Interviewer: The target is methylglyoxal synthase from Dehalococcoides mccartyi.

Target sequence: MEEPKITLGLIAHNNCKKDMVHLIQAYAHLMKGHHLIATKSTGELIRKHTGLPVILKESGPDGGELQLGGFVASGIIKAVIFLRDPLKRKSHEPDVTALMRVCDAHNIPLATNRATAACVLHTVLFHPDKLEDMPPKESDDDP

Starting minibinder sequence: SLADGRIYVPKEAKDKEELEHAIETARLAIGLYTDYLNSERGKRKPKENQDRARRNRAEIEADLRRLERERRRRQ

Folding the sequences together gives this model.
């Protein structure tokens, strides 16, 4: 029985890219056969340190969360890991708010720190059926 | 836009390294869309989402054929 392949979205603020690499390294063997989409700078570091294939999104002026949001909205991405520096206030760094709204609307797990990311990865990789027990809710407009 | 879920594959490459990267990206993207379209998750999405994934895959398949021809020419 073949296990379903999943797609993960990966993005990290600059100060968190080392943490992202260490996190993915810890799961590298289990990541084989799954799809990884990352923003260009994050994905390049993951490729360099893990050898895993990663689809890179260009780093244009739109920010990484906007790029990943489209894959969440389409249903392609199963989970998102967005390691952010909560003390960072630079305006050009990605902001989690837009991505959070899209993930919430589509019932997609979003981890914004290392501890939550470990929980999400464990569930996605070992217990994927638990994530499909709760279908997303429709708008409250329609009884 | 946020809604298109499109993987962008470079259509041109300046040197061998960029060409191999573009080919690898195209192959990974084709696999991603194929796995999505074959999955129960993908099959439950509206027809428009599935058709868009098929169109995106077809465009990348054409790009891959072009890139592979270019790789052969440069050898």
């Amino acid at each position: 029985m073949e296990e379903p392949k999943i797609t993960l979205g990966l993005i990290a603020h600059n100060n968190c890219k080392k943490d992202m690499v260490h996190l993915i390294q810890a799961y590298a063997h289990l990541m084989k056969g799954h799809h990884l989409i990352a923003t260009k700078s994050t994905g390049e570091l993951i490729r360099k340190h893990t050898g895993l294939p990663v689809i890179l999104k260009e780093s244009g002026p739109d920010g990484g969360e906007l790029q990943l949001g489209g894959f969440v909205a389409s249903g392609i991405i199963k989970a998102v890991i967005f390691l952010r520096d909560p003390l960072k206030r630079k305006s050009h760094e990605p902001d989690v708010t837009a991505l959070m709204r899209v993930c919430d609307a589509h019932n997609i797990p979003l981890a914004t720190n290392r501890a939550t990311a470990a929980c999400v990865l464990h569930t996605v990789l070992f217990h994927p059926d638990k994530l499909e027990d709760m279908p997303p809710k429709e708008s409250d407009d329609d009884p | 836009s946020l809604a298109d879920g499109r993987i962008y594959v470079p259509k041109e490459a300046k040197d061998k390294e960029e060409l191999e990267h573009a080919i690898e990206t195209a192959r990974l993207a084709i696999g991603l869309y194929t796995d999505y379209l074959n999955s129960e998750r993908g099959k439950r999405k509206p027809k428009e989402n599935q058709d868009r994934a098929r169109r995106n895959r077809a465009e990348i398949e054409a790009d891959l054929r072009r890139l592979e021809r270019e790789r052969r020419r440069r050898q």

Designer: Every structure and binding outcome here is a computed prediction, and none is an experimental measurement.

Interviewer: What happens when the binder takes the replacement Leu32Phe?

Designer: It is predicted to bind much more weakly. Leu32, on the binder's first helix, nestles against the target's His35, Ile37, Ile55 and Ile76. With phenylalanine, no reliable bound structure emerges. The rigid ring may be too large for this mostly hydrophobic patch, and the starting design remains the parent sequence.

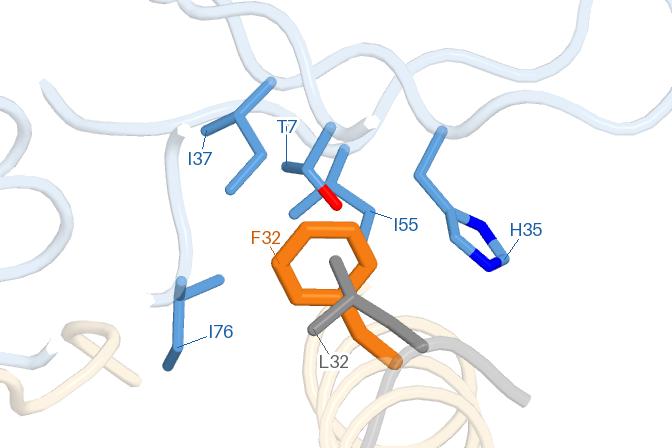
Leu32Phe is shown with target Thr7, His35, Ile37, Ile55 and Ile76, with the old side chain gray, the new one orange and target residues blue. Only one of the repeated predictions is pictured each time, with dashes for its possible hydrogen bonds; the text counts only contacts that most of the models share.

Interviewer: And Leu28Phe, one helical turn earlier?

Designer: Predicted affinity falls sharply. Leu28 rests on the target's Pro53 and Ile55, whereas the variant cannot be placed on the target with confidence. Both side chains are hydrophobic, so shape is the likelier problem. Leucine stays.

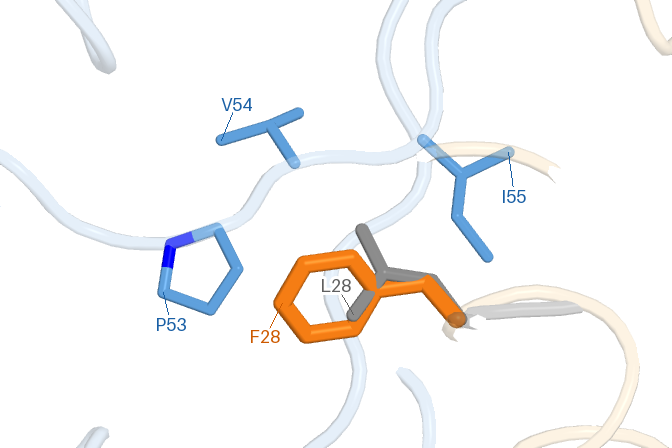
Leu28Phe, laid onto the earlier design's pose, appears with target Pro53, Val54 and Ile55.

Interviewer: What does Thr25Gln do on the same helix?

Designer: This variant is predicted to bind more tightly. Thr25 only grazes the target's Arg47. Glutamine hydrogen-bonds to the backbone of target Val54 and Leu56 and lies against Leu56, so its longer reach and amide tip seem to suit this loop. Meanwhile, target Arg47 trades a hydrogen bond with binder His21 for a salt bridge with binder Glu24. This becomes the parent sequence.

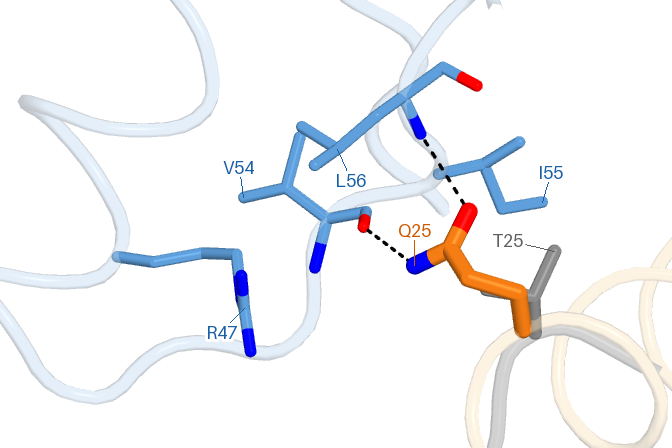
Thr25Gln is drawn with target Arg47, Val54, Ile55 and Leu56.

Interviewer: How does Leu28Phe fare with Gln25 in place?

Designer: It is again predicted to bind far more weakly. This time the ring is modelled against target Pro53 and Ile55, just as leucine is. Binder Asp35 gains contact with target Lys5, but binder Gln25 loses its hydrogen bond to target Val54. The extra bulk may disturb the neighboring fit, and the parent sequence is unchanged.

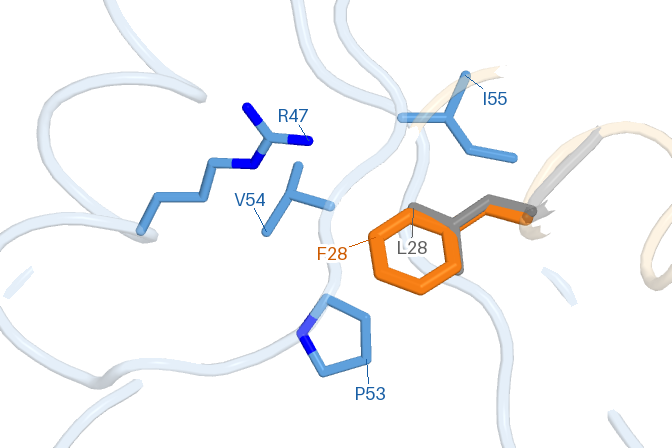
Leu28Phe appears with target Arg47, Pro53, Val54 and Ile55.

Interviewer: What about Ala29Glu, also on the first helix?

Designer: Predicted affinity rises. Alanine hardly reaches the target's Ile55, while glutamate forms a salt bridge with target Lys57, a plausible source of the gain. Binder Leu32 also picks up target Thr7 and Phe71. In exchange, the binder's opening loop lets go: Arg6 loses its backbone hydrogen bond to target Lys57, and Ile7 leaves target Ile55 and Phe71. The parent sequence now carries both Gln25 and Glu29.

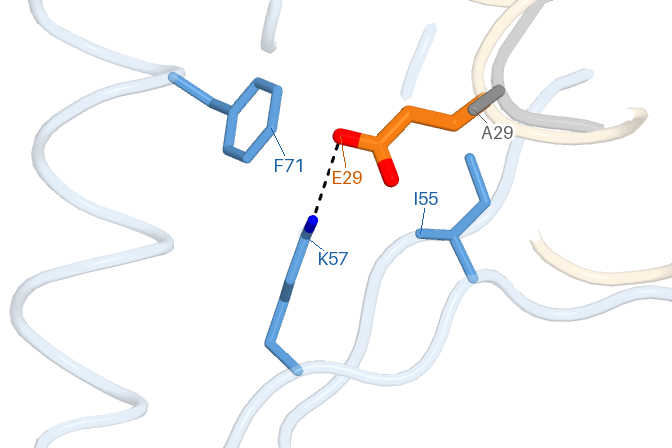
Ala29Glu is shown with target Ile55, Lys57 and Phe71.

Interviewer: What follows from Gln25Ala?

Designer: A steep fall in predicted affinity, with no dependable model of the complex. Alanine has no amide to bond with the backbone of target Val54 and Leu56, and little bulk to lay against Leu56. That supports a role for glutamine as an anchor, and it is retained.

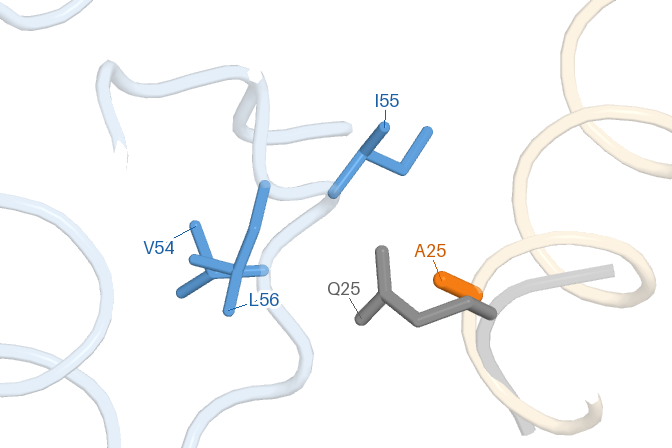
Gln25Ala is drawn with target Val54, Ile55 and Leu56.

Interviewer: How does Glu29Asp compare?

Designer: It is predicted to bind much more weakly, and its position on the target is uncertain. Aspartate keeps the charge but is one carbon shorter, so it may struggle to reach target Lys57. It also favors helices less than glutamate or the original alanine, which could add to the cost. Glu29 stays.

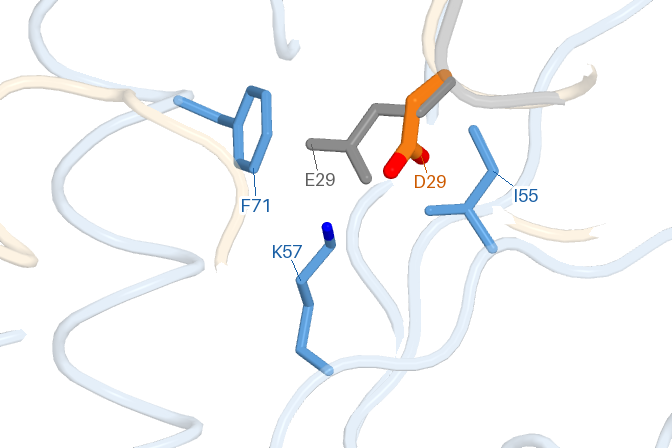
Glu29Asp appears with target Ile55, Lys57 and Phe71.

Interviewer: And Glu24Gln, further back along that helix?

Designer: Predicted affinity falls a long way. Glu24 forms a salt bridge with target Arg47, but the neutral glutamine finds no lasting partner. Binder Gln25 now hydrogen-bonds to Arg47 and loses its bond to target Val54. Since the two side chains are similar in size, charge appears to matter here, and glutamate is kept.

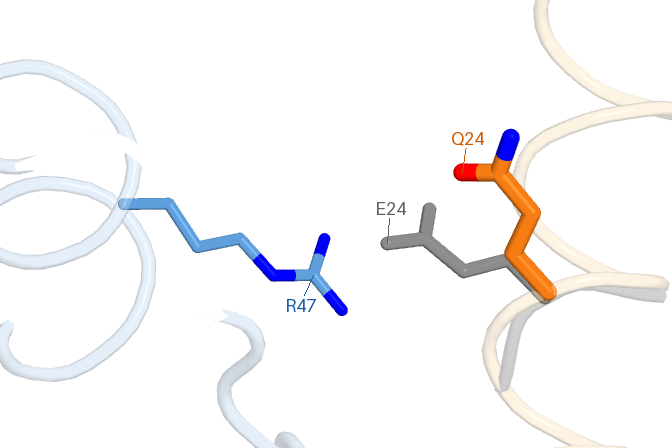
Glu24Gln is shown with target Arg47.

Interviewer: On the binder's second helix, what does Arg41Trp do?

Designer: Predicted affinity is about the same. Arg41 hydrogen-bonds to the backbone of target Gly75 and Ile77 and forms a salt bridge with Asp133, but it also sits near the positive Lys78. Tryptophan keeps only the Gly75 bond and leans against Lys78. Elsewhere, binder Lys45 gains contact with target Gly75, while binder Leu32 loses target Phe71. Relief from charge repulsion may offset the lost interactions. The parent sequence keeps arginine.

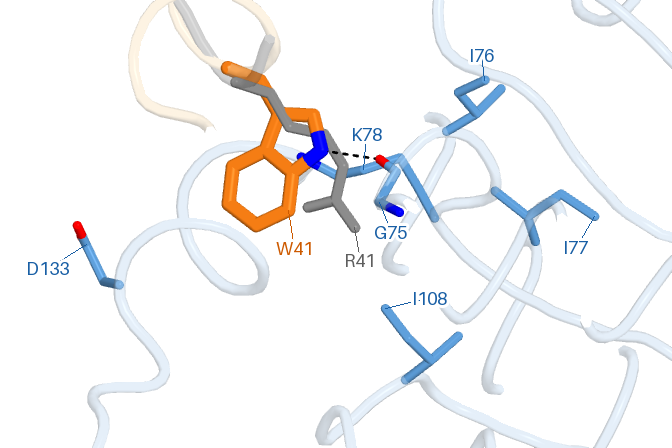
Arg41Trp is drawn with target Gly75, Ile76, Ile77, Lys78, Ile108 and Asp133.

Interviewer: Back on the first helix, what about Leu32Tyr?

Designer: The variant is predicted to bind far more weakly. Leucine now fits among the target's Thr7, His35, Ile37, Ile55, Phe71 and Ile76, whereas tyrosine yields no convincing complex. As with phenylalanine, the ring probably crowds the site, and it also brings a hydroxyl into largely nonpolar surroundings. Leu32 remains.

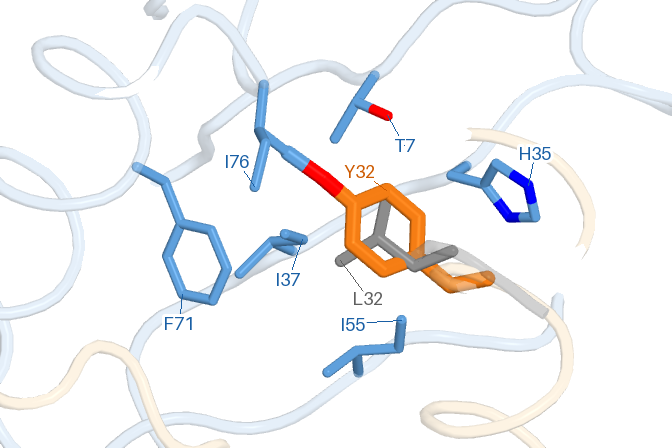
Leu32Tyr appears with target Thr7, His35, Ile37, Ile55, Phe71 and Ile76.

Interviewer: And its neighbor, with Tyr33Trp?

Designer: Predicted affinity falls heavily. Tyr33 lies against the target's Phe71 and Ile76, and with tryptophan the binding arrangement is unresolved. The double ring may be too broad for that spot, though there are no reliable new contacts to show it. Tyrosine is kept.

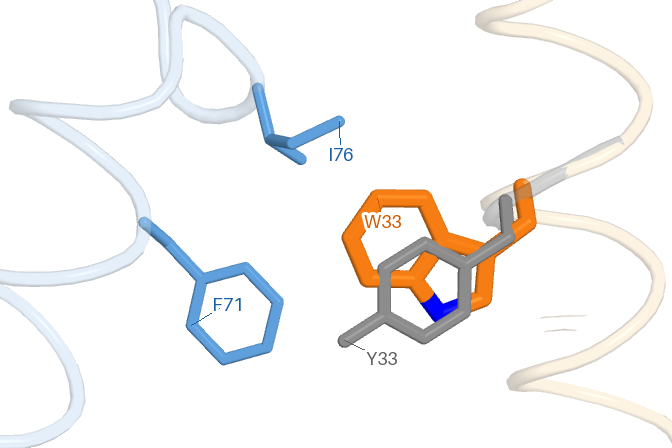
Tyr33Trp is shown with target Phe71 and Ile76.

Interviewer: What is the effect of Glu29Ile?

Designer: It is predicted to bind more weakly, though the drop is smaller than with aspartate. Isoleucine touches target Ile55 but cannot form the salt bridge to Lys57. Binder Glu24 also loses target Arg47, Gln25 loses its bond to target Val54, and Leu32 loses target Thr7. A hydrophobic contact seems an incomplete substitute for the charge pair, so Glu29 stays.

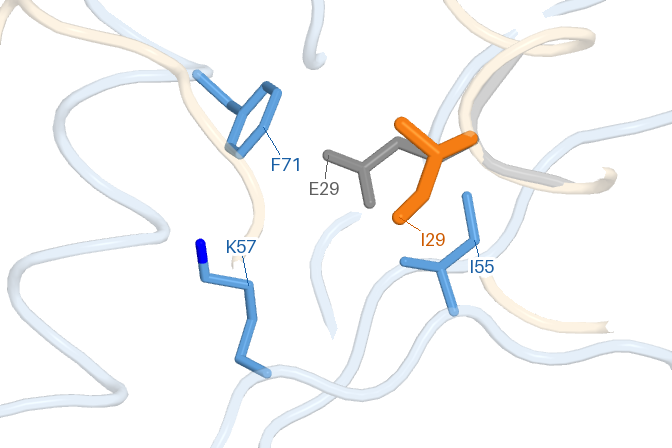
Glu29Ile is drawn with target Ile55, Lys57 and Phe71.

Interviewer: What about reversing a charge on the second helix, with Arg44Glu?

Designer: There is essentially no change in predicted affinity. Arg44 only brushes the target's Asp133, and glutamate makes no consistent contact. The position is probably too peripheral for its charge to matter much. The replacement is not carried forward.

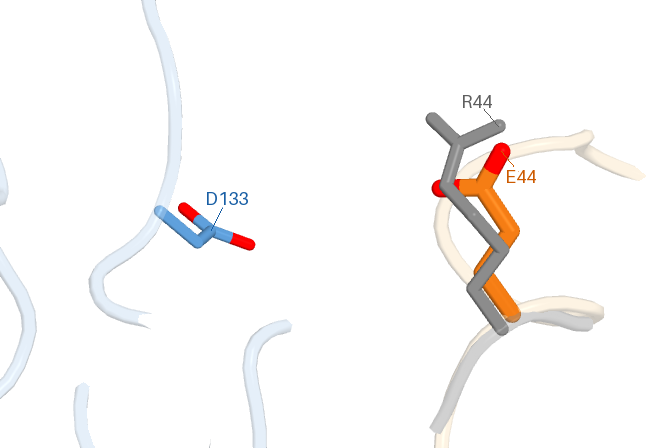
Arg44Glu appears with target Asp133.

Interviewer: How does Leu28Tyr turn out?

Designer: It is predicted to bind much more weakly, and no trustworthy bound structure is found. Tyrosine echoes phenylalanine here, suggesting that an aromatic ring fits poorly where leucine meets target Pro53 and Ile55. The parent sequence stands.

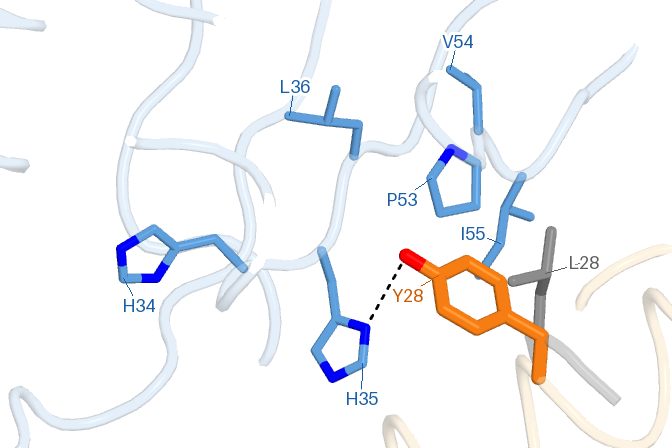
Leu28Tyr is shown with target His34, His35, Leu36, Pro53, Val54 and Ile55.

Interviewer: And Leu28Arg?

Designer: Predicted affinity falls substantially. Arginine still lies along target Pro53 and Ile55, but the surrounding contacts shift. Binder Glu24 loses its salt bridge to target Arg47, and Gln25 bonds to that arginine in place of target Val54. Binder Glu29 gains contact with target Ile55, while Leu32 loses target Thr7. A long, charged side chain seems to unsettle this stretch of the interface, so leucine is retained.

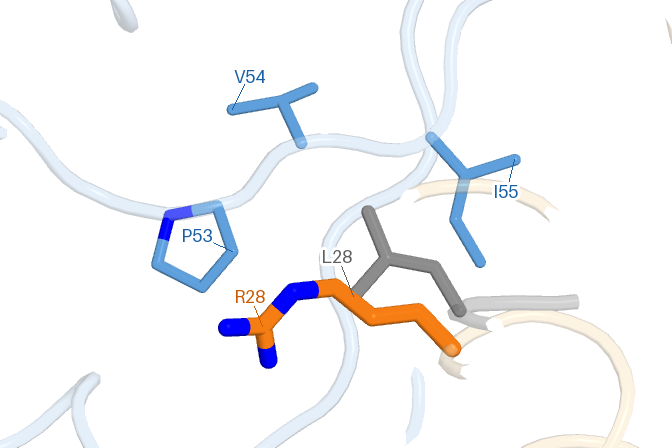
Leu28Arg is drawn with target Pro53, Val54 and Ile55.

Interviewer: What happens with Leu32Asp?

Designer: The variant is predicted to bind far more weakly, with no clear placement on the target. Aspartate would put a negative charge among the target's Ile37, Ile55, Phe71 and Ile76. Shedding water from that charge is probably costly, and leucine's hydrophobic surface is gone too. It is not adopted.

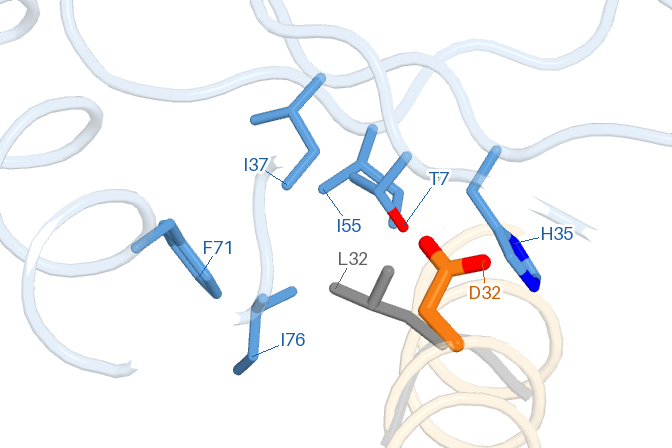
Leu32Asp, laid onto the earlier design's pose, appears with target Thr7, His35, Ile37, Ile55, Phe71 and Ile76.

Interviewer: And the uncharged counterpart, Leu32Asn?

Designer: Predicted affinity again falls steeply. Asparagine hydrogen-bonds to target Thr7 and still touches His35 and Ile55, but it gives up Ile37, Phe71 and Ile76. Binder Glu29 gains contact with target Ile55, while Gln25 and Arg41 lose their bonds to the backbone of target Val54 and Ile77, respectively. The new hydrogen bond apparently cannot repay the lost hydrophobic contact. Leu32 stays.

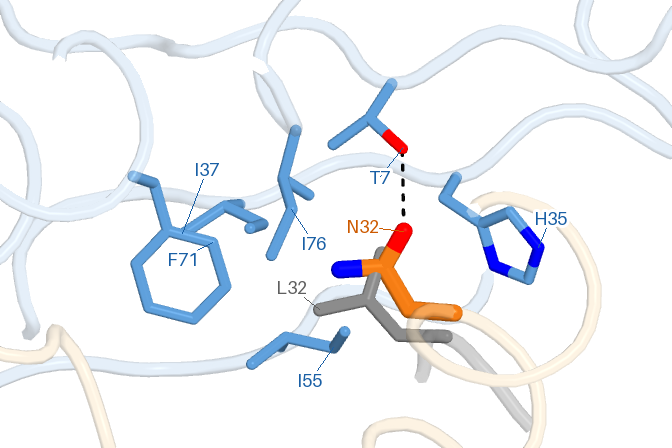
Leu32Asn is shown with target Thr7, His35, Ile37, Ile55, Phe71 and Ile76.

Interviewer: One turn further along the helix, what does Asp35Ser do?

Designer: It is predicted to bind more weakly. Like aspartate, serine touches and hydrogen-bonds to the target's His35, but it has no charge for the salt bridge with target Lys5. Binder Arg41 also loses its bond to the backbone of target Ile77. The missing charge pair is the likeliest cause, and aspartate is kept.

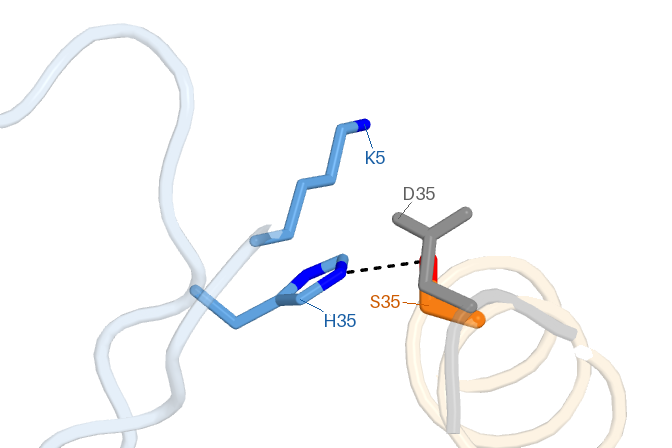
Asp35Ser is drawn with target Lys5 and His35.

Interviewer: What about Leu28Met?

Designer: Predicted affinity falls markedly. Methionine keeps contact with target Pro53 and Ile55 and even adds Val54. However, binder Glu24 loses its salt bridge to target Arg47, and Gln25 switches its hydrogen bond from target Val54 to Arg47. That Val54 bond is also lost with phenylalanine and arginine, which suggests that leucine's compact, branched shape lets its neighbors sit properly. Leucine stays.

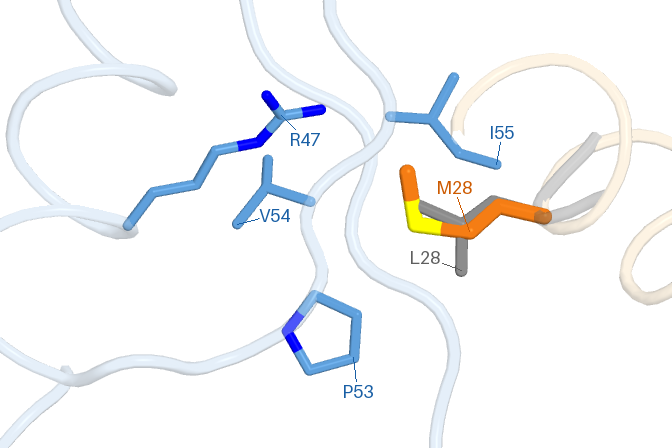
Leu28Met appears with target Arg47, Pro53, Val54 and Ile55.

Interviewer: Which design comes out best overall?

Designer: The one carrying Thr25Gln and Ala29Glu. It is predicted to bind much more tightly than the starting design, and its interface is modelled with confidence.

Final sequence: SLADGRIYVPKEAKDKEELEHAIEQARLEIGLYTDYLNSERGKRKPKENQDRARRNRAEIEADLRRLERERRRRQ

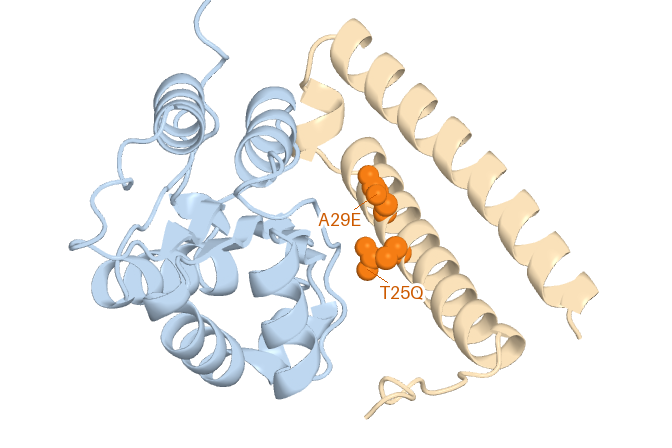
The whole final complex shows the target in pale blue and the binder in pale orange, with side chains that differ from the start as orange spheres.

Interviewer: So what does this target want from a binder?

Designer: The predictions favor a helix with a closely fitted hydrophobic center. Binder Leu28 covers target Pro53 and Ile55, Leu32 fills the patch around target Ile37, Ile55, Phe71 and Ile76, and Tyr33 lies against target Phe71 and Ile76.

Around that center, they favor polar side chains with the right reach and charge. Binder Gln25 bonds to the backbone of target Val54 and Leu56, while binder Glu24, Glu29 and Asp35 pair with target Arg47, Lys57 and Lys5, respectively. Binder Tyr36 contacts the target from Ser74 to Ile76, though no variant tests its importance. The second helix looks more tolerant, accepting tryptophan at 41 or glutamate at 44 with little predicted change.

The predictions argue against aromatic or longer side chains at binder position 28, aromatic or polar ones at 32, and tryptophan at 33. They also disfavor shortening the side chains at 25 and 29, or removing the negative charge at 24, 29 or 35.